# A nanobody against a bacterial NIPSNAP family protein

Let's begin with the surface our nanobody covers. On this bacterial NIPSNAP family protein, it runs along a helical stretch, across a short loop and onto neighbouring strands, and it is rich in arginine. Every structure and binding effect we discuss is computed, and none has been measured.

Here is the target: MIVEERVYTTVAGGVPRYLDAWNRLGRDVQIEHLGAPLGVFSCDVGDLNTLTFLWPYTSAGERADRRARLMNDPRFSAFRGAVRDLLVSQRNRILLPVQPLSEGNI

And here is the starting nanobody, numbered sequentially rather than by an antibody scheme: QVQLQESGGGLVQAGGSLRLSCAASGSTSIFFEMGWYRQAPGKEREFVAAINIYGNAAYADSVKGRFTISRDNAKNTVYLQMNSLKPEDTAVYYCAVDRGDDDVPVYWGQGTQVTVSS

Here is the predicted structure of the unmutated complex.
Amino acid sequence: MIVEERVYTTVAGGVPRYLDAWNRLGRDVQIEHLGAPLGVFSCDVGDLNTLTFLWPYTSAGERADRRARLMNDPRFSAFRGAVRDLLVSQRNRILLPVQPLSEGNI
Amino acid sequence: QVQLQESGGGLVQAGGSLRLSCAASGSTSIFFEMGWYRQAPGKEREFVAAINIYGNAAYADSVKGRFTISRDNAKNTVYLQMNSLKPEDTAVYYCAVDRGDDDVPVYWGQGTQVTVSS
């Protein structure tokens, strides 16, 4: 399993606007192609105006296939268009799970 | 360094047509998605249309059926054919491009004025 962390920095006040557009235009099409994220987080303390998505995949090949389908979907192009003005920078990482905790999750 | 130059703006009467062009320079690679945005005085910039490298286009509801986006990958250029223009289409039109898998950076043009008289 791999996890892609996608961190977006928005303009001031941009996170609520991004999430509004995401809930209306992006959420369903992303979940349809990528599956459910492990989590979506805004920042309460620290780097304000940031939004973090954690996307799990079984492999880099699965990620490539699922993202290619998403990027070719006109519904996602419409979402990307709606939020492009809000985005200032982006930081992505591919994360590998470390050894699981012995008694269970988290 | 990526530079975008819009052209084709101007003054037109309602019901008329204009064709906007945006040429990208300073890049040796093809951009994944190219698009158009517009900003009317006193309003926020809004999405108009985008087209990806596969030729799939998306449009704002307010322009569907009247505007057509296209691209020429050999020229690194995106076009917007604007038909049946209305006074409400009056705005500065900006082109924007990105490289795909990352949603940023987004490269913006300086804009071209479109004025539709009633």

At the outset, binder Glu33 and Asp98 form salt bridges with target Arg80 and Arg84, while binder Asp103 pairs with target Arg6 and Arg80. The nanobody's CDR2 loop lies by target Met71 and Asn72, its CDR3 reaches the strands, and its framework rests against the helical stretch. Each design modifies the current lead, the best sequence so far, and is compared with it.

## Val106→Ser

Our first substitution, Val106→Ser in CDR3, is predicted to be neutral. Valine packs against target Arg84; serine keeps that contact and adds a hydrogen bond. Elsewhere, contacts are both gained and lost. An extra hydrogen bond need not pay off, perhaps because water already satisfies such groups. We keep valine.

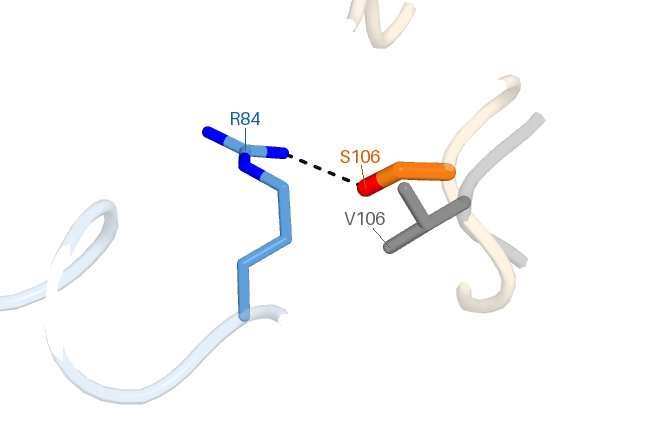
Val106→Ser beside target Arg84, with the old side chain gray, the new one orange and target residues blue. Each close-up shows one of several predicted models, with close polar atoms joined by dashes; the text follows the consensus of the predictions, so the two can differ.

## Glu33→Arg and Tyr54→Glu

Combining Glu33→Arg in CDR1 with Tyr54→Glu in CDR2 is predicted to be strongly deleterious. Glu33 ordinarily hydrogen-bonds to target Ser77 besides pairing with Arg80 and Arg84, and Tyr54 lies against target Asn72. The variant cannot be placed reliably on the target. We suspect the charge reversal, but this pair cannot separate the effects.

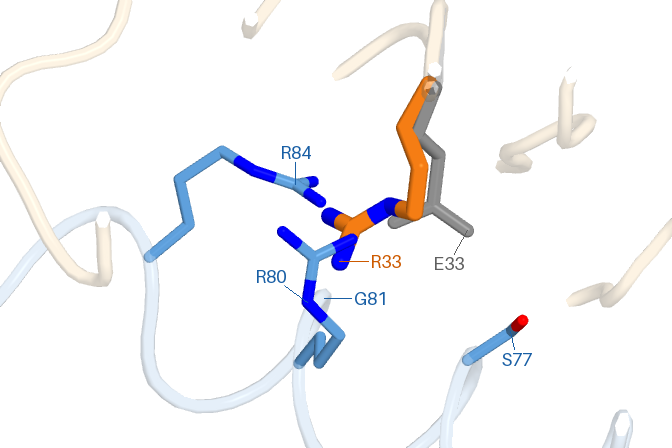
Glu33→Arg, laid onto the earlier design's pose, with target Ser77, Arg80, Gly81 and Arg84.

## Glu33→Arg

On its own, Glu33→Arg is also predicted to be strongly deleterious, again with no dependable binding pose. So this substitution suffices to do the damage. The likely reason is that a positive charge now faces target Arg80 and Arg84, replacing attraction with repulsion. The starting nanobody remains the current lead.

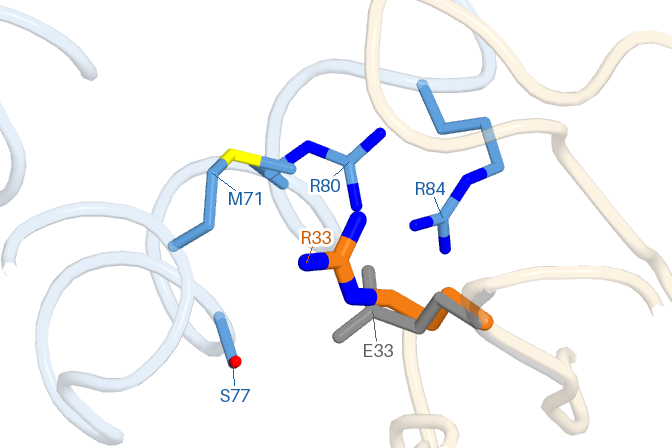
Glu33→Arg, overlaid on the earlier pose, near target Met71, Ser77, Arg80 and Arg84.

## Asp102→Asn and Val104→Ile

Two CDR3 substitutions, Asp102→Asn and Val104→Ile, are together predicted to be beneficial. Asn102 retains aspartate's hydrogen bond to target Asn92, and adds packing against Gln90 and a backbone hydrogen bond to Arg80. Ile104 covers target Leu87, Ser89 and Gln90 as valine does, though the backbone hydrogen bond to Gln90 disappears.

The framework contacts shift too: binder Phe47 gains target Arg84 and Asp85, while binder Glu44 loses its salt bridge to target Arg17. A better fit along the strands is plausible, but neither substitution can claim the credit alone. Both enter the current lead.

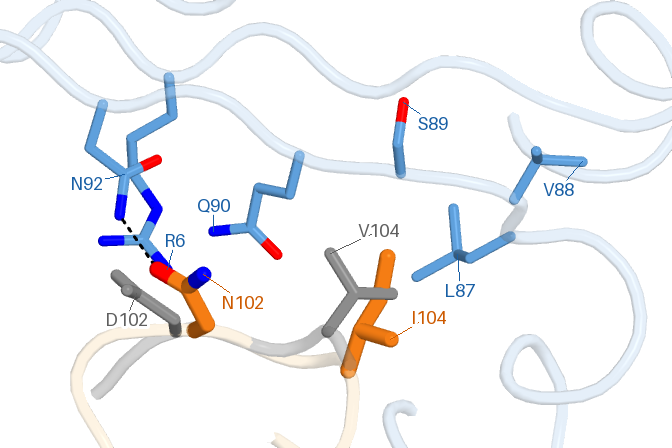
Asp102→Asn and Val104→Ile with target Arg6, Leu87, Ser89, Gln90 and Asn92.

## Ile104→Phe

Ile104→Phe is predicted to be deleterious. The ring touches the same target residues, Leu87, Ser89 and Gln90, but binder Asn102 loses its hydrogen bond to target Asn92. The extra bulk may disturb how the loop sits. Isoleucine stays.

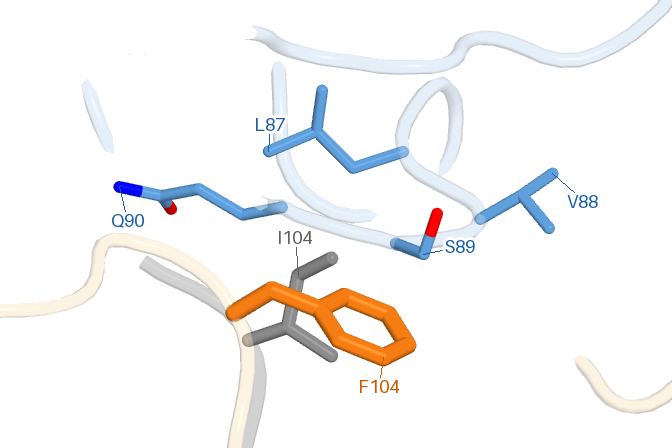
Ile104→Phe against target Leu87, Val88, Ser89 and Gln90.

## Glu33→Gln and Asn102→His

The design carrying Glu33→Gln and Asn102→His is predicted to be severely deleterious, and its pose is too uncertain to read. Glutamine has glutamate's shape without the charge needed for salt bridges to target Arg80 and Arg84. Histidine puts a ring where asparagine meets target Gln90 and Asn92. Either could contribute, and we keep neither.

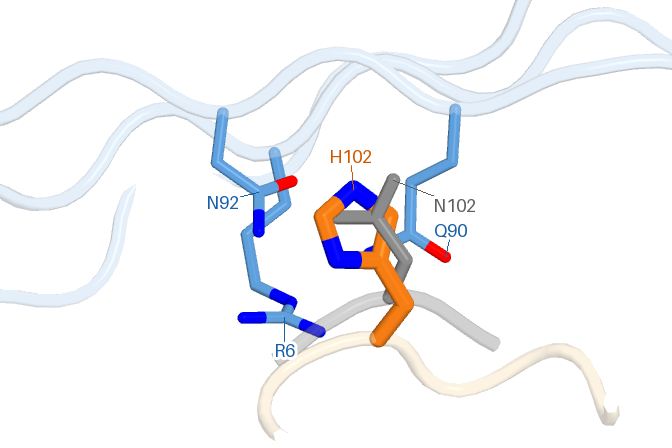
Asn102→His near target Arg6, Gln90 and Asn92.

## Tyr54→Met and Asp103→Tyr

Tyr54→Met with Asp103→Tyr is predicted to be strongly deleterious. No trustworthy complex emerges, so consider what is removed. In the current lead, Tyr54 packs against target Met71 and Asn72. Asp103 bridges target Arg6 and Arg80 and hydrogen-bonds to Tyr8. A bulky, neutral tyrosine cannot supply those salt bridges, making it the likelier culprit, though that is untested. We set both aside.

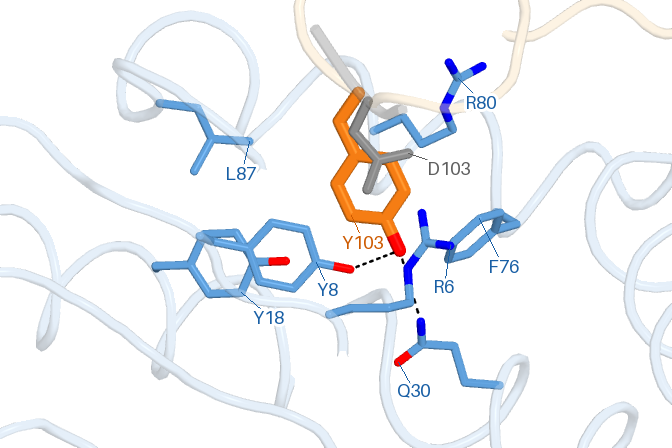
Asp103→Tyr among target residues including Arg6, Tyr8, Phe76, Arg80 and Leu87.

## Tyr54→Leu and Gly100→Asp

For Tyr54→Leu plus Gly100→Asp, the effect is predicted to be deleterious. Leucine gives up tyrosine's packing on target Met71 and only brushes Asn72. In CDR3, Gly100 grazes target Arg67 and Met71, whereas aspartate finds no lasting partner. Reduced packing or a less adaptable loop could be responsible. The current lead stands.

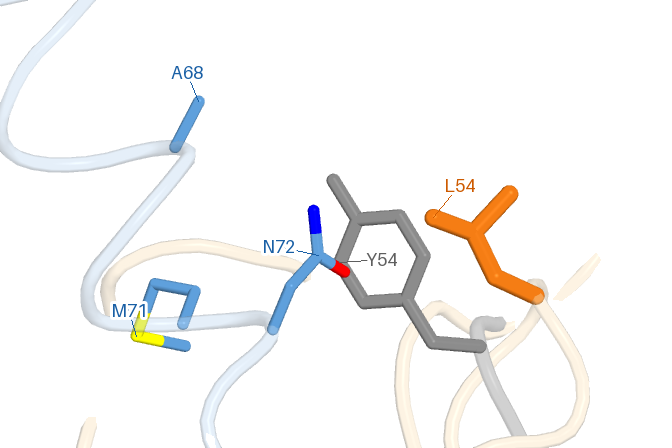
Tyr54→Leu beside target Ala68, Met71 and Asn72.

## Glu33→Gln and Asn56→Val

Pairing Glu33→Gln with Asn56→Val in CDR2 is predicted to be strongly deleterious, and leaves the binding mode unresolved. Valine's side chain cannot reproduce Asn56's hydrogen bond to the backbone of target Asn72. Glutamine again removes the charge facing target Arg80 and Arg84, which points toward position 33 without isolating it. Both are dropped.

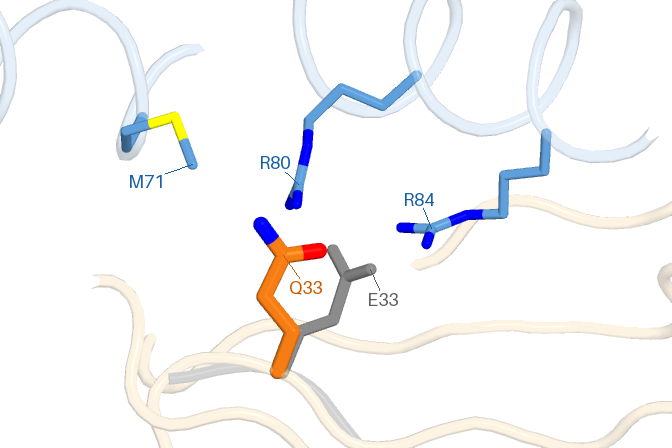
Glu33→Gln, laid onto the earlier pose, with target Met71, Arg80 and Arg84.

## Tyr54→Asn and Gly100→Pro

Next, Tyr54→Asn with Gly100→Pro is predicted to be deleterious. Asn54 trades tyrosine's packing for a hydrogen bond to target Asn72, and Pro100 loses glycine's faint contact with target Arg67 and Met71. Proline also restricts the backbone, which may not suit this part of CDR3. The current lead is unchanged.

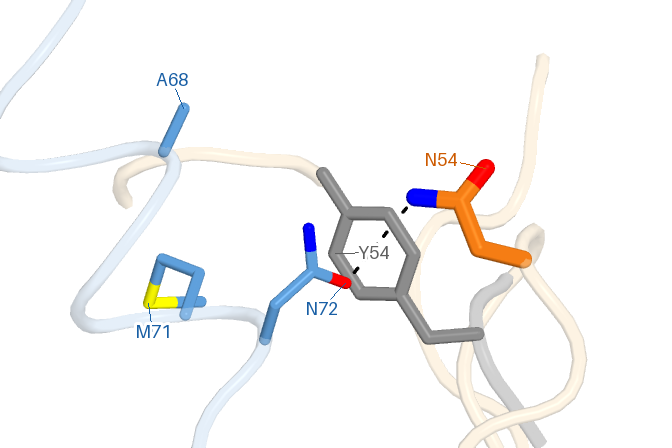
Tyr54→Asn beside target Ala68, Met71 and Asn72.

## Gly100→Arg and Ile104→Met

Together, Gly100→Arg and Ile104→Met are predicted to be severely deleterious. With no reliable pose, we can only reason from the old contacts. Arginine brings bulk and positive charge near target Arg67, while flexible methionine replaces a compact, branched side chain over target Leu87, Ser89 and Gln90. Neither carries forward.

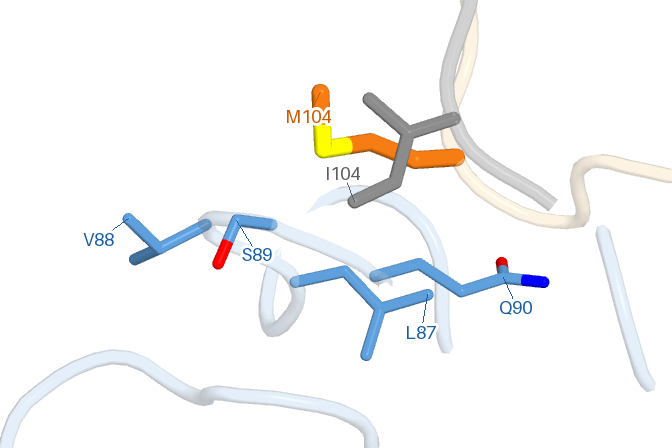
Ile104→Met with target Leu87, Val88, Ser89 and Gln90.

## Asn56→Thr and Ala58→Leu

In CDR2, Asn56→Thr with Ala58→Leu is predicted to be strongly deleterious, and the nanobody's placement becomes uncertain. Asn56 ordinarily contacts target Asn72 and Pro74, and Ala58 skims target Ser77, Ala78 and Gly81. Branched threonine or larger leucine may crowd this close approach to the helix. We discard the pair.

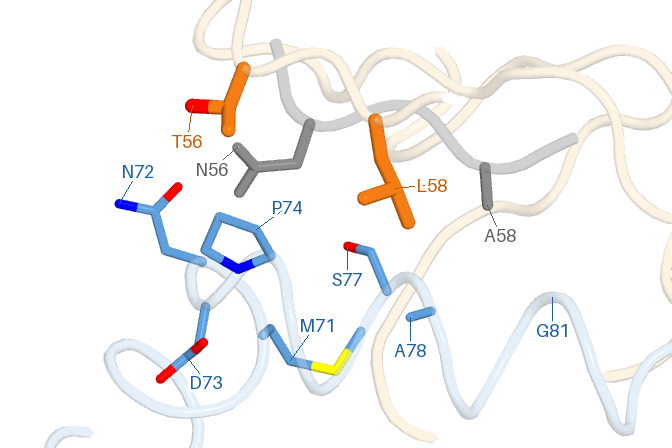
Asn56→Thr and Ala58→Leu facing target Asn72, Pro74, Ser77, Ala78 and Gly81.

## Tyr54→Lys and Pro105→Asn

Tyr54→Lys, combined with Pro105→Asn in CDR3, is predicted to be beneficial. Lysine packs against target Asn72 but no longer Met71, and position 105 has no steady target contact before or after. Binder Glu33 regains target Ser77 and binder Glu44 regains target Arg17, but so they do in the less favorable Leu54 and Asn54 designs. The contacts therefore don't explain the gain; removing proline might let CDR3 settle differently. Both substitutions join the current lead.

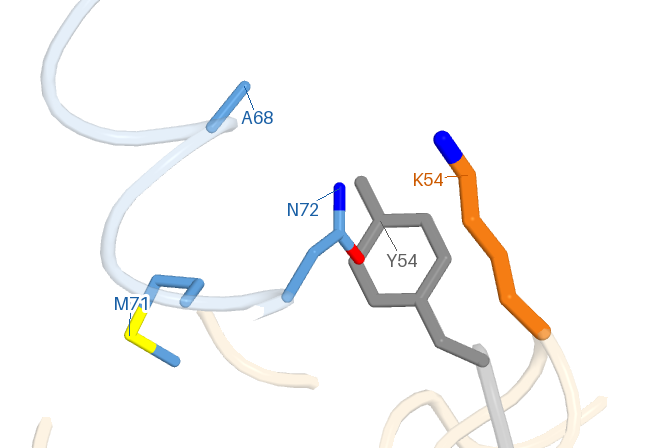
Tyr54→Lys beside target Ala68, Met71 and Asn72.

## Asn56→Gly

Asn56→Gly is predicted to be beneficial. Notice that it surrenders a hydrogen bond to the backbone of target Asn72 and most of the packing on Pro74, while binder Glu33 gains packing against target Ser77. Perhaps removing the side chain lets CDR2 sit more comfortably, which would fit the poor showing of the valine and threonine designs. Glycine goes into the current lead.

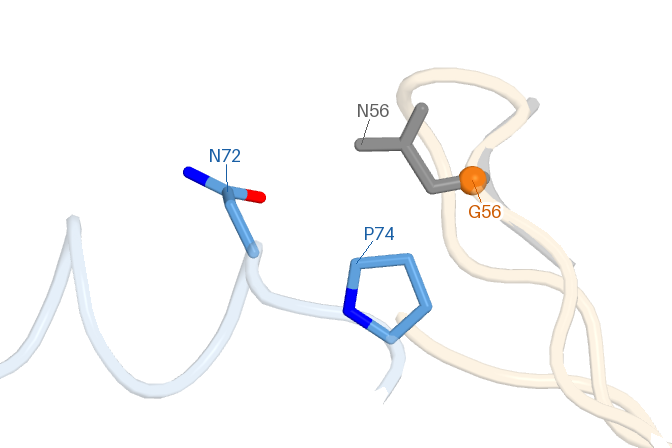
Asn56→Gly near target Asn72 and Pro74.

## Ala58→Gly

Two residues along, Ala58→Gly is predicted to be strongly deleterious. Alanine now packs against target Pro74 and Ala78; glycine loses Ala78 and scarcely reaches Pro74. That methyl group seems to fill a small hydrophobic space, and may also steady the backbone. Taken with the leucine design, this suggests a snug fit. Alanine stays.

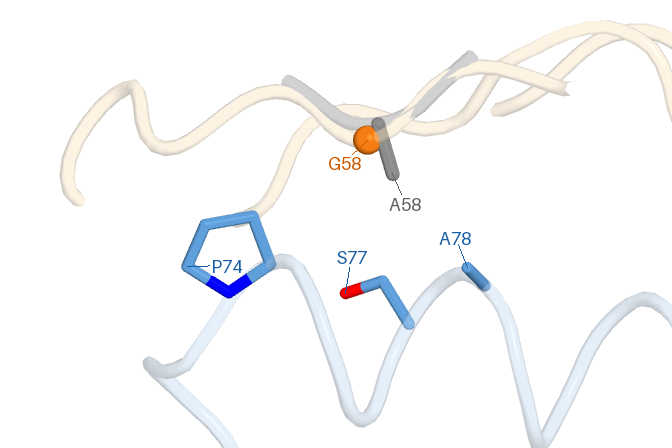
Ala58→Gly facing target Pro74, Ser77 and Ala78.

## Asn102→His and Val106→Ile

The combination of Asn102→His and Val106→Ile is predicted to be deleterious. Asn102 by now only grazes target Arg80 and Gln90, whereas histidine packs against Gln90. Isoleucine rests on target Arg84 just as valine does. These contacts offer no clear reason for the decline, and we keep the smaller residues.

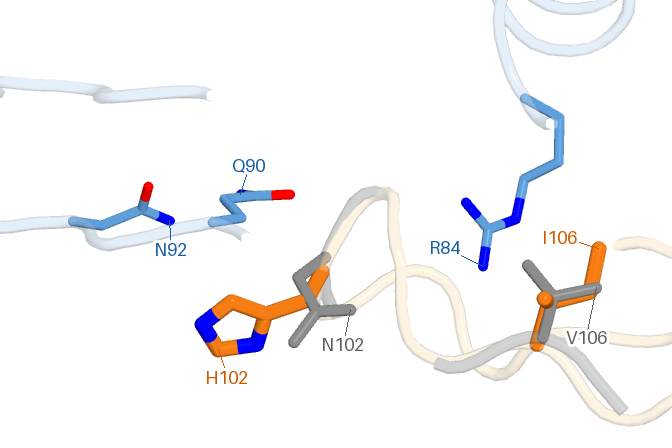
Asn102→His and Val106→Ile with target Arg84, Gln90 and Asn92.

## Gly100→Tyr

Gly100→Tyr is predicted to be deleterious. Where glycine only brushes target Met71, tyrosine packs against it and hydrogen-bonds to the backbone of target Ala68. Added contacts cannot explain a loss. Since every design replacing Gly100 fares worse, the loop may need glycine's small size or backbone freedom, so we retain it.

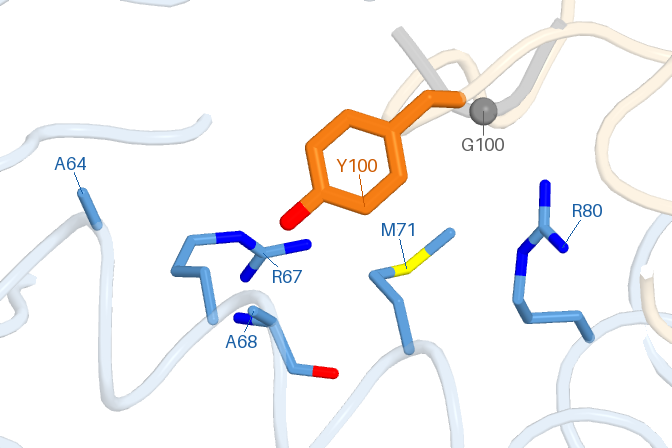
Gly100→Tyr among target Ala64, Arg67, Ala68, Met71 and Arg80.

## What this target wants from a binder

The best design overall carries Tyr54→Lys, Asn56→Gly, Asp102→Asn, Val104→Ile and Pro105→Asn. It is predicted to bind far better than the starting nanobody, through a confidently modelled interface.

Its sequence is: QVQLQESGGGLVQAGGSLRLSCAASGSTSIFFEMGWYRQAPGKEREFVAAINIKGGAAYADSVKGRFTISRDNAKNTVYLQMNSLKPEDTAVYYCAVDRGDNDINVYWGQGTQVTVSS

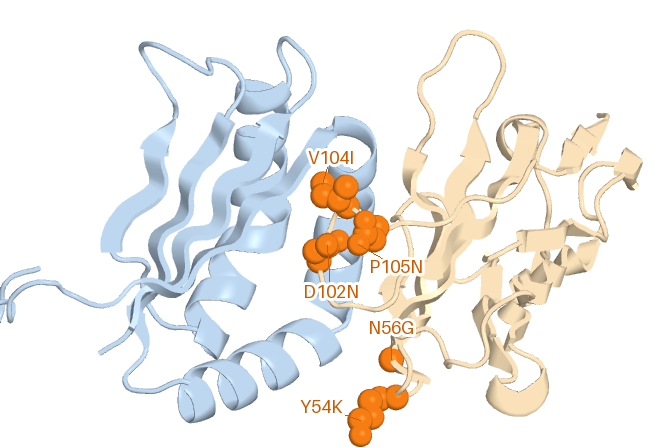
The whole final complex, with the target pale blue, the binder pale orange and side chains that differ from the start as orange spheres.

The predictions favor acidic residues at binder positions 33, 98 and 103, facing target Arg6, Arg80 and Arg84. The evidence is firmest for Glu33; Asp103 is changed only in a pair, and Asp98 is never varied. Framework residues Tyr37, Glu44, Arg45, Phe47 and Trp108, also unvaried, support this core.

Against the helix, the predictions favor small residues: glycine at binder position 56 and alanine at 58, packed on target Pro74 and Ala78. In CDR3 they favor glycine at 100 and a branched aliphatic side chain at 104, over target Leu87, Ser89 and Gln90, while 106 accepts valine or serine. Ile104 and Asn102 are supported as a pair, as are Lys54 and Asn105.

What the predictions disfavor is losing or reversing the charges that face the arginines, stripping the methyl group from position 58, and placing aromatic bulk at 100 or 104, even when it brings new contacts.